User: What surface does this antibody Fv cover? The target is a dinitrogenase iron-molybdenum cofactor biosynthesis domain-containing protein from Syntrophaceae.

Target: MKVAIPMFKDRISPLFSTAPEALLVQTEGGRVCGSWKINLARLSPTERRVKFLGLGIEALFCGGIDEATRRWFERQGIHVEDNRMGNAMEILERHLYASCSERLNET

Starting design: VH: QITLKESGPTLVKPTQTLTLTCTFSGFSLSTNNMAVSWIRQPPGKALEWLASIFADDQKDNNPSLKSRLTVTKDTSKNQVVLTMTNMDPVDTATYYCARPDRPPGAPTGLDIWGQGTLVTVSS VL: DIQMTQSPSSLSTSVGDRVTITCRASQDVGFLLAWYQQKPGKAPKLLIYAADRLQSGVASRFSGSGSGTDFTFTISSLQPEDVATYFCQQYVETPWTFGQGTKLEIK

Co-folded model of the target and the binder:
Amino acid sequence: MKVAIPMFKDRISPLFSTAPEALLVQTEGGRVCGSWKINLARLSPTERRVKFLGLGIEALFCGGIDEATRRWFERQGIHVEDNRMGNAMEILERHLYASCSERLNET
Amino acid sequence: QITLKESGPTLVKPTQTLTLTCTFSGFSLSTNNMAVSWIRQPPGKALEWLASIFADDQKDNNPSLKSRLTVTKDTSKNQVVLTMTNMDPVDTATYYCARPDRPPGAPTGLDIWGQGTLVTVSS
Amino acid sequence: DIQMTQSPSSLSTSVGDRVTITCRASQDVGFLLAWYQQKPGKAPKLLIYAADRLQSGVASRFSGSGSGTDFTFTISSLQPEDVATYFCQQYVETPWTFGQGTKLEIK
Repeated sequence: MKVAIPMFKDRISPLFSTAPEALLVQTEGGRVCGSWKINLARLSPTERRVKFLGLGIEALFCGGIDEATRRWFERQGIHVEDNRMGNAMEILERHLYASCSERLNET
Repeated sequence: QITLKESGPTLVKPTQTLTLTCTFSGFSLSTNNMAVSWIRQPPGKALEWLASIFADDQKDNNPSLKSRLTVTKDTSKNQVVLTMTNMDPVDTATYYCARPDRPPGAPTGLDIWGQGTLVTVSS
Repeated sequence: DIQMTQSPSSLSTSVGDRVTITCRASQDVGFLLAWYQQKPGKAPKLLIYAADRLQSGVASRFSGSGSGTDFTFTISSLQPEDVATYFCQQYVETPWTFGQGTKLEIK
């Protein structure tokens, strides 16, 4: 699974539109297999969206994102997890652990 | 095999409402992000995108046609319907329905087209 | 709205010749550009998507290049069955817009 996370330092950027960089994360079987930094500085709104689409991601984990941009990604089949805050890797791990906790509770 | 087919009247008088139906098979409009689009082509002229409808009932209409367009779907009949009010001779065109045929998240064009139906607007 | 301008509007050349058609967008479309072939009385056929990716089942003599605002479509060696009209299309933003077309004929 390939995931992108718009970043400010080691935190999820508060706003998708102003993030100076992103982290591209590859996961397999719930494990991180690789991660890469992506430069977003000085991109127009169009260049930004197209750049994220070109990463081949399945999901976008972000802070605030306007409705038109969220719909644009969802129309491409990219799942948007918006309104996230805090450390990017902690948010990703918590998403994975929440799935595991739900399965354990059902047992 | 994914297929699309346009159906409806081939002759319409000025001011009348045009209703065209796109009947499809080999896919479900209820799967996410699989838009069906309406596109027309006046004889000898460029293609013009008219409208799209998505699985979640979100719709996009070409603003140049103002509110003349309505797009609806009936997933139980595998149909998308275009309604266009106040037809004029300049609306004479071949009308197509089309869609992408690619996995979610893949950049794409319009892979699958119907054969088109010519609609003539004449008094 | 993003205007797409094709050049030339028509072209007459010989079998085996290299054909080049250009498309210019009035605004940045990234790589979200497609090329279509249309024969008389037929629906358009997708040849190239994402500026430079060949659609499945399309002959390898067709290719595309470019990004941003300037795009090129090439037929490396013209065949008799390539007589058609060719269109570019941007699909970065609605309204999606098409070029006026290039009519290709054999001398």

Reply: It covers two helical stretches and an adjoining loop, where nonpolar V50, L53 and W72 lie among charged E47, R49, R71 and R75. All structures and changes in binding here are computed, not measured. Binder residues carry H: or L: for the heavy or light chain, target residues have no prefix, and numbering is sequential along each chain. Each trial modifies the incumbent, the best design so far, and is compared with it.

User: What does L:L32K do in CDR-L1?

Reply: L:L32 rests against V50, L53 and W72. The lysine variant ranks far worse. It cannot be placed reliably, probably because a charge is costly to bury in this nonpolar patch.

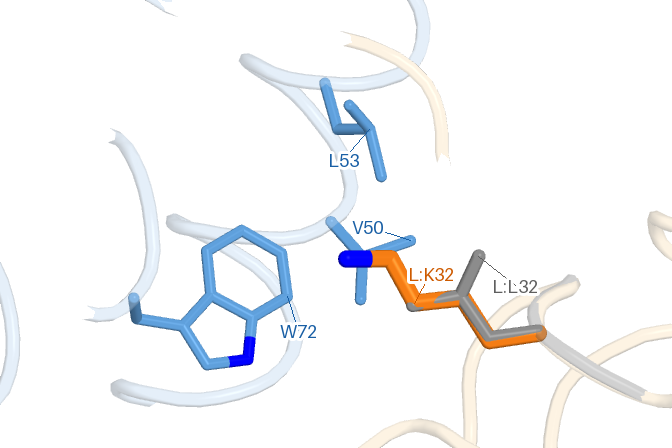
L:L32K overlaid on the incumbent's pose near V50, L53 and W72, with the old side chain gray, the new orange and target residues blue. Throughout, dashed lines are the polar contacts of just the one model drawn; the description keeps to bonds found in a majority of the models.

User: And L:L32Q together with H:G105T in CDR-H3?

Reply: This replaces the same leucine and a glycine whose backbone hydrogen-bonds to that of Q76. The pair ranks about the same, so the incumbent stays. The pose shifts, however: L:Q32 meets C33 and G34 and hydrogen-bonds to S35, while H:T105 grazes K2 and L24. The tie therefore says little about glutamine in the original patch.

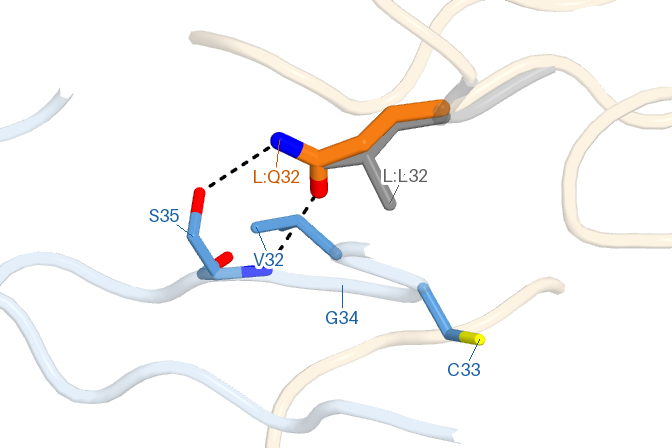
L:L32Q near V32, C33, G34 and S35, with the old binder overlaid on the variant's pose.

User: What about L:V92L in CDR-L3?

Reply: L:V92 hydrogen-bonds to W72 through its backbone. The modelled interface improves, making this the incumbent. Leucine keeps that bond and packs against T46 and W72, suggesting that its extra length reaches surface valine misses.

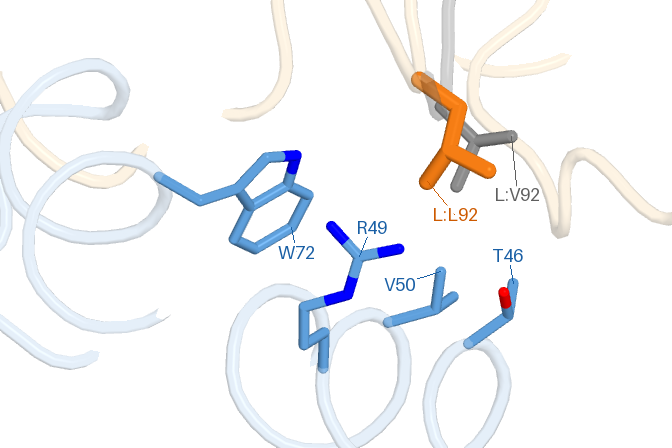
L:V92L with T46, R49, V50 and W72.

User: How does H:F54T fare in CDR-H2?

Reply: H:F54 lies against R75. The mutation is predicted to be highly damaging. No dependable pose emerges, perhaps because threonine cannot replace the broad face a ring offers arginine.

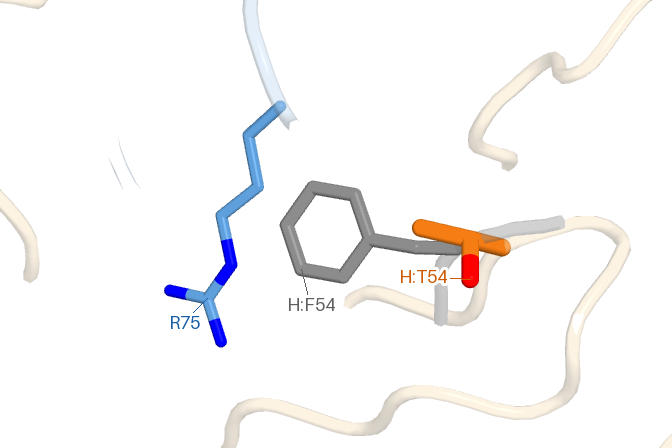
H:F54T beside R75, overlaid on the incumbent's pose.

User: And H:P104Y in CDR-H3?

Reply: H:P104 sits against the loop residue G77. Tyrosine underperforms badly in silico, leaving the binder's placement uncertain. Its bulk may not fit, or the CDR may need proline's rigidity.

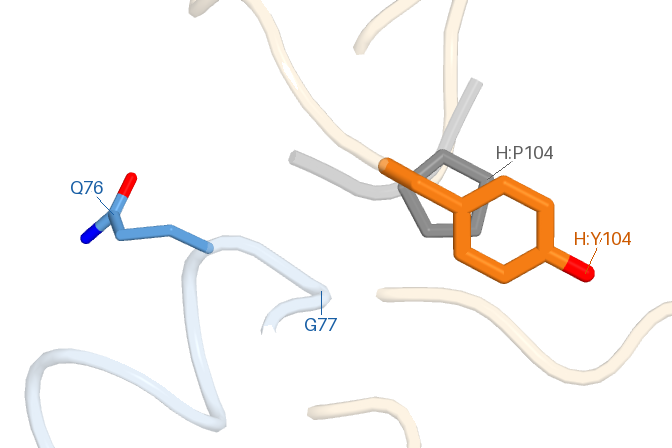
H:P104Y with Q76 and G77.

User: What happens with L:D28K in CDR-L1?

Reply: L:D28 sits near E47, which is also negative. The charge reversal is computed to be strongly unfavorable. The binder adopts another pose, where lysine finds no stable partner. The contacts do not explain why removing an apparent repulsion costs so much.

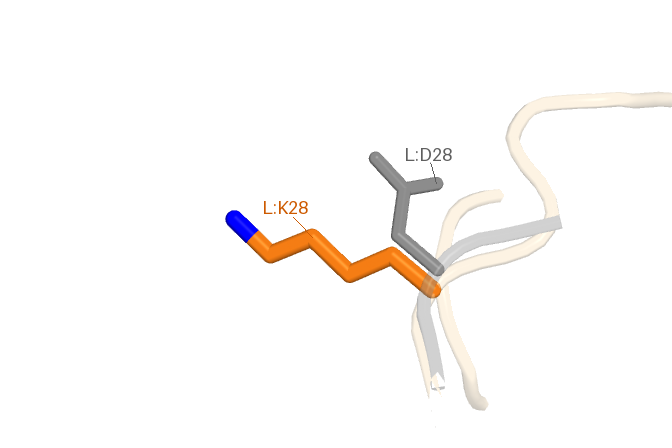
L:D28K with the old binder overlaid on the variant's pose and no target residue near enough to draw.

User: What about H:D60P in CDR-H2 with H:P104N?

Reply: H:D60 forms a salt bridge with R75, and H:P104 touches G77. The pair ranks far worse and yields no trustworthy pose. Lost charge or altered loop shapes could be responsible, but this trial cannot separate them.

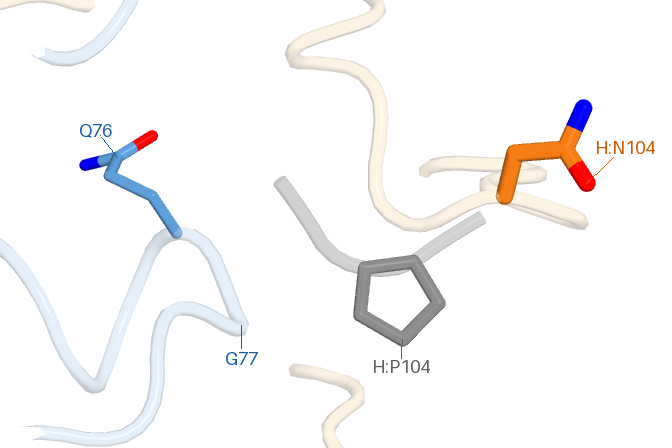
H:P104N near Q76 and G77, overlaid on the incumbent's pose.

User: And L:G30W with L:T94I?

Reply: L:G30 in CDR-L1 only brushes V50, while L:T94 in CDR-L3 makes no consistent contact. Together the mutations outperform the incumbent in silico, and both carry forward. Tryptophan covers T46, E47 and V50, and isoleucine leans on R75. The added packing probably helps, though neither can be credited alone.

Elsewhere, H:D60 gains a salt bridge to R71, H:P104 moves from G77 to E58, and L:Y91 replaces H:G105 in making a backbone hydrogen bond to Q76. L:D28 no longer sits close to E47.

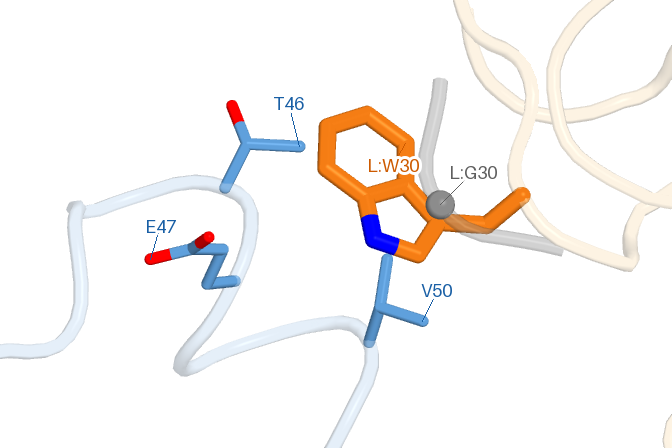
L:G30W with T46, E47 and V50.

User: How about H:G105L with L:I94R?

Reply: H:G105 now skims G56, I57 and E58, and L:I94 contacts R75. The modelled interface deteriorates sharply, and no convincing pose remains. Leucine may crowd the target loop, arginine may repel R75, or both.

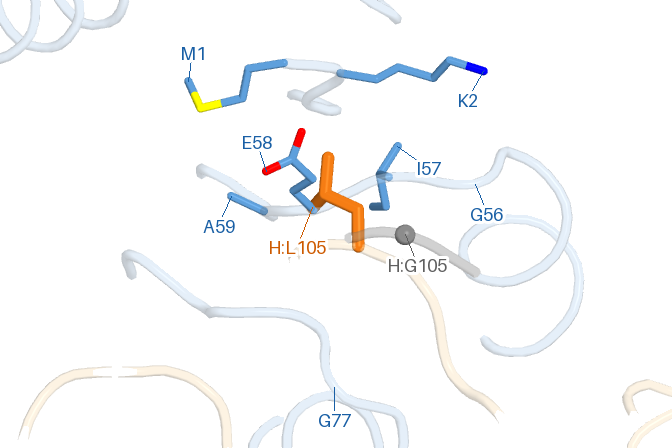
H:G105L overlaid on the incumbent's pose near G56, I57, E58 and G77.

User: What does H:F54W do?

Reply: In this incumbent, H:F54 packs against R71, E74 and R75. Tryptophan ranks far worse. It touches the same residues, while H:D56 gains a salt bridge to R71 and L:W30 loses contact with E47. These changes do not readily explain so large a drop.

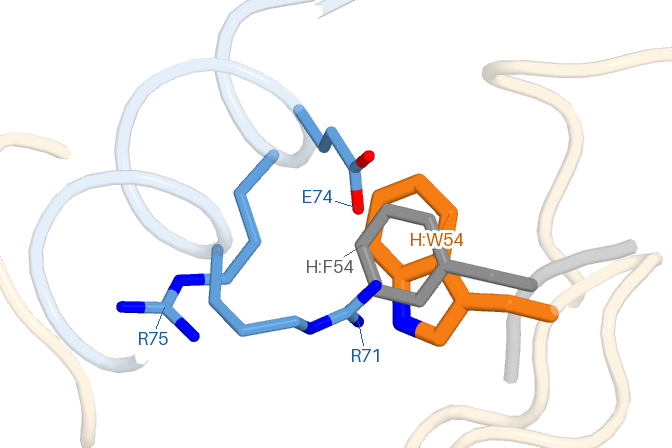
H:F54W with R71, E74 and R75.

User: And H:F54V with H:R102K in CDR-H3?

Reply: H:F54 has those same neighbors, and H:R102 hydrogen-bonds to the backbone of Q76. The combination is computed to be unfavorable. Valine scarcely reaches E74 and R75, and lysine holds no lasting contact. H:Q58 also loses its packing against R71, as does L:F31 against L53. Shorter reach at either mutated position could account for the decline.

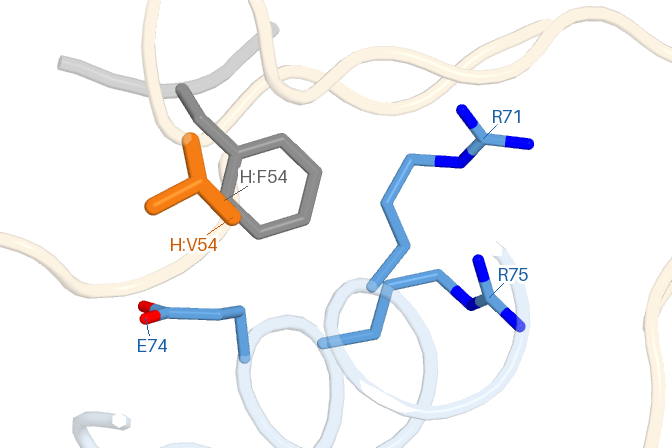
H:F54V with R71, E74 and R75.

User: What does H:P104Y do on the present incumbent?

Reply: The proline now rests on E58. The variant underperforms in silico. Tyrosine only grazes G56 and E58. Despite new contacts elsewhere, including H:N33 with H79, the H:D60 bridge to R71 and L:F31 packing against L53 disappear. Again, compact proline seems to suit this loop better.

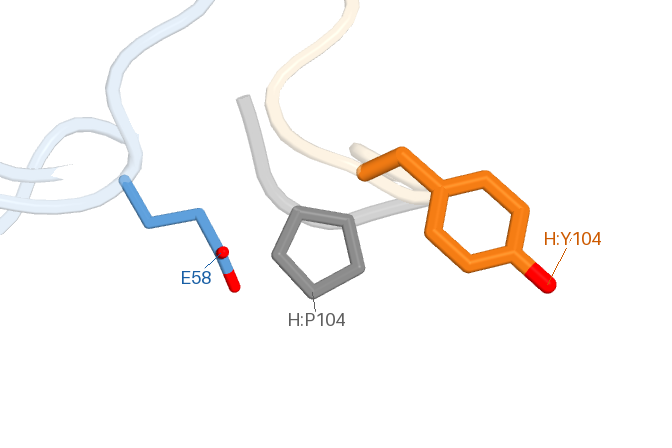
H:P104Y beside E58.

User: What about H:D60G?

Reply: H:D60 forms salt bridges with R71 and R75. Glycine is predicted to be severely damaging. The binder has no well-defined placement, plausibly because these arginines lose their negative partner and the backbone becomes looser.

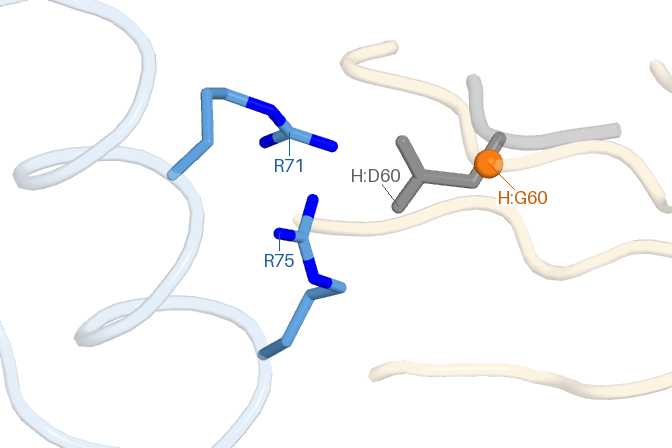
H:D60G near R71 and R75, overlaid on the incumbent's pose.

User: And H:D56K in CDR-H2?

Reply: H:D56 lies close to the similarly charged E74. Lysine is predicted to be advantageous and joins the incumbent. It forms a salt bridge with E74, packs against E74 and H79, and hydrogen-bonds to H79 and the backbone of V80. H:Q58 and H:K59 also gain hydrogen bonds with R71. Turning repulsion into attraction likely outweighs lysine's closeness to the positive R70.

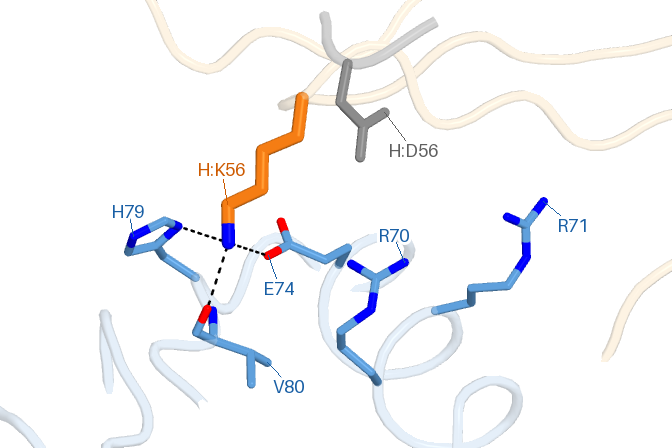
H:D56K with R70, R71, E74, H79 and V80.

User: What about H:Q58R with H:P107H?

Reply: H:Q58 in CDR-H2 lies along R71 and hydrogen-bonds to its backbone, while H:P107 in CDR-H3 touches L53. The modelled interface deteriorates greatly. Arginine forms salt bridges with E67 and E74 but presses against R70, and histidine keeps the L53 contact, adding a hydrogen bond to its backbone. Meanwhile, H:K56 loses its hold on E74 and its hydrogen bond to H79. Arginine may be competing with that lysine, although losing the proline could also matter.

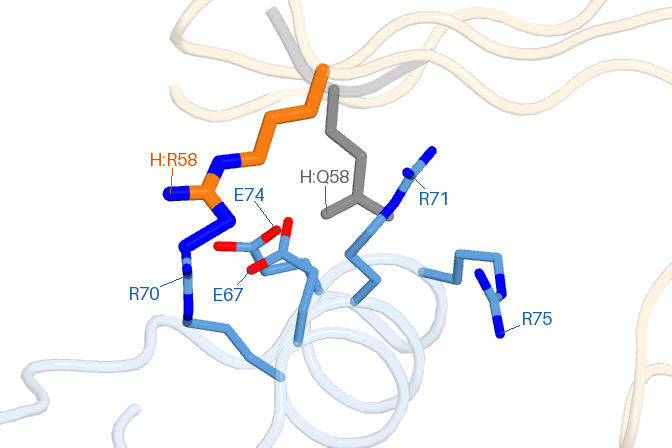
H:Q58R with E67, R70, R71, E74 and R75.

User: Which design ranks best overall, and what does this target want?

Reply: The design carrying L:V92L, L:G30W, L:T94I and H:D56K leads, ranking far better than the start.

Its sequence: VH: QITLKESGPTLVKPTQTLTLTCTFSGFSLSTNNMAVSWIRQPPGKALEWLASIFAKDQKDNNPSLKSRLTVTKDTSKNQVVLTMTNMDPVDTATYYCARPDRPPGAPTGLDIWGQGTLVTVSS VL: DIQMTQSPSSLSTSVGDRVTITCRASQDVWFLLAWYQQKPGKAPKLLIYAADRLQSGVASRFSGSGSGTDFTFTISSLQPEDVATYFCQQYLEIPWTFGQGTKLEIK

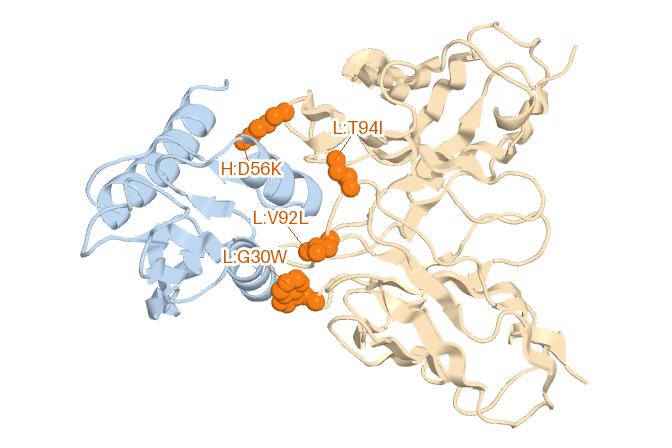
The whole final complex, with the target pale blue, the binder pale orange and side chains that differ from the start as orange spheres.

The predictions favor nonpolar coverage of T46, V50, L53 and W72, with aromatics at L:W30 and L:F31 and leucine at L:L32. They also prefer L:L92 to valine, although only its backbone bond to W72 persists in the final model. L:E93 pairs with R49, and L:I94, favored jointly with L:W30, packs against R75.

Along the helix bearing R71, E74 and R75, they favor charges matched residue by residue: acidic H:D60 for the arginines and basic H:K56 for the glutamate. Phenylalanine at H:F54 does better than smaller or larger replacements. Facing the target's loops, they favor keeping proline at H:P104 and, less certainly, glycine at H:G105.

They argue against burying a charge at L:L32, removing the acid at H:D60, or assuming that every like-charge pair needs reversing, as L:D28K shows. More tentatively, since the evidence comes from paired mutations, they disfavor arginine beside R75 or where it competes with H:K56 for E74.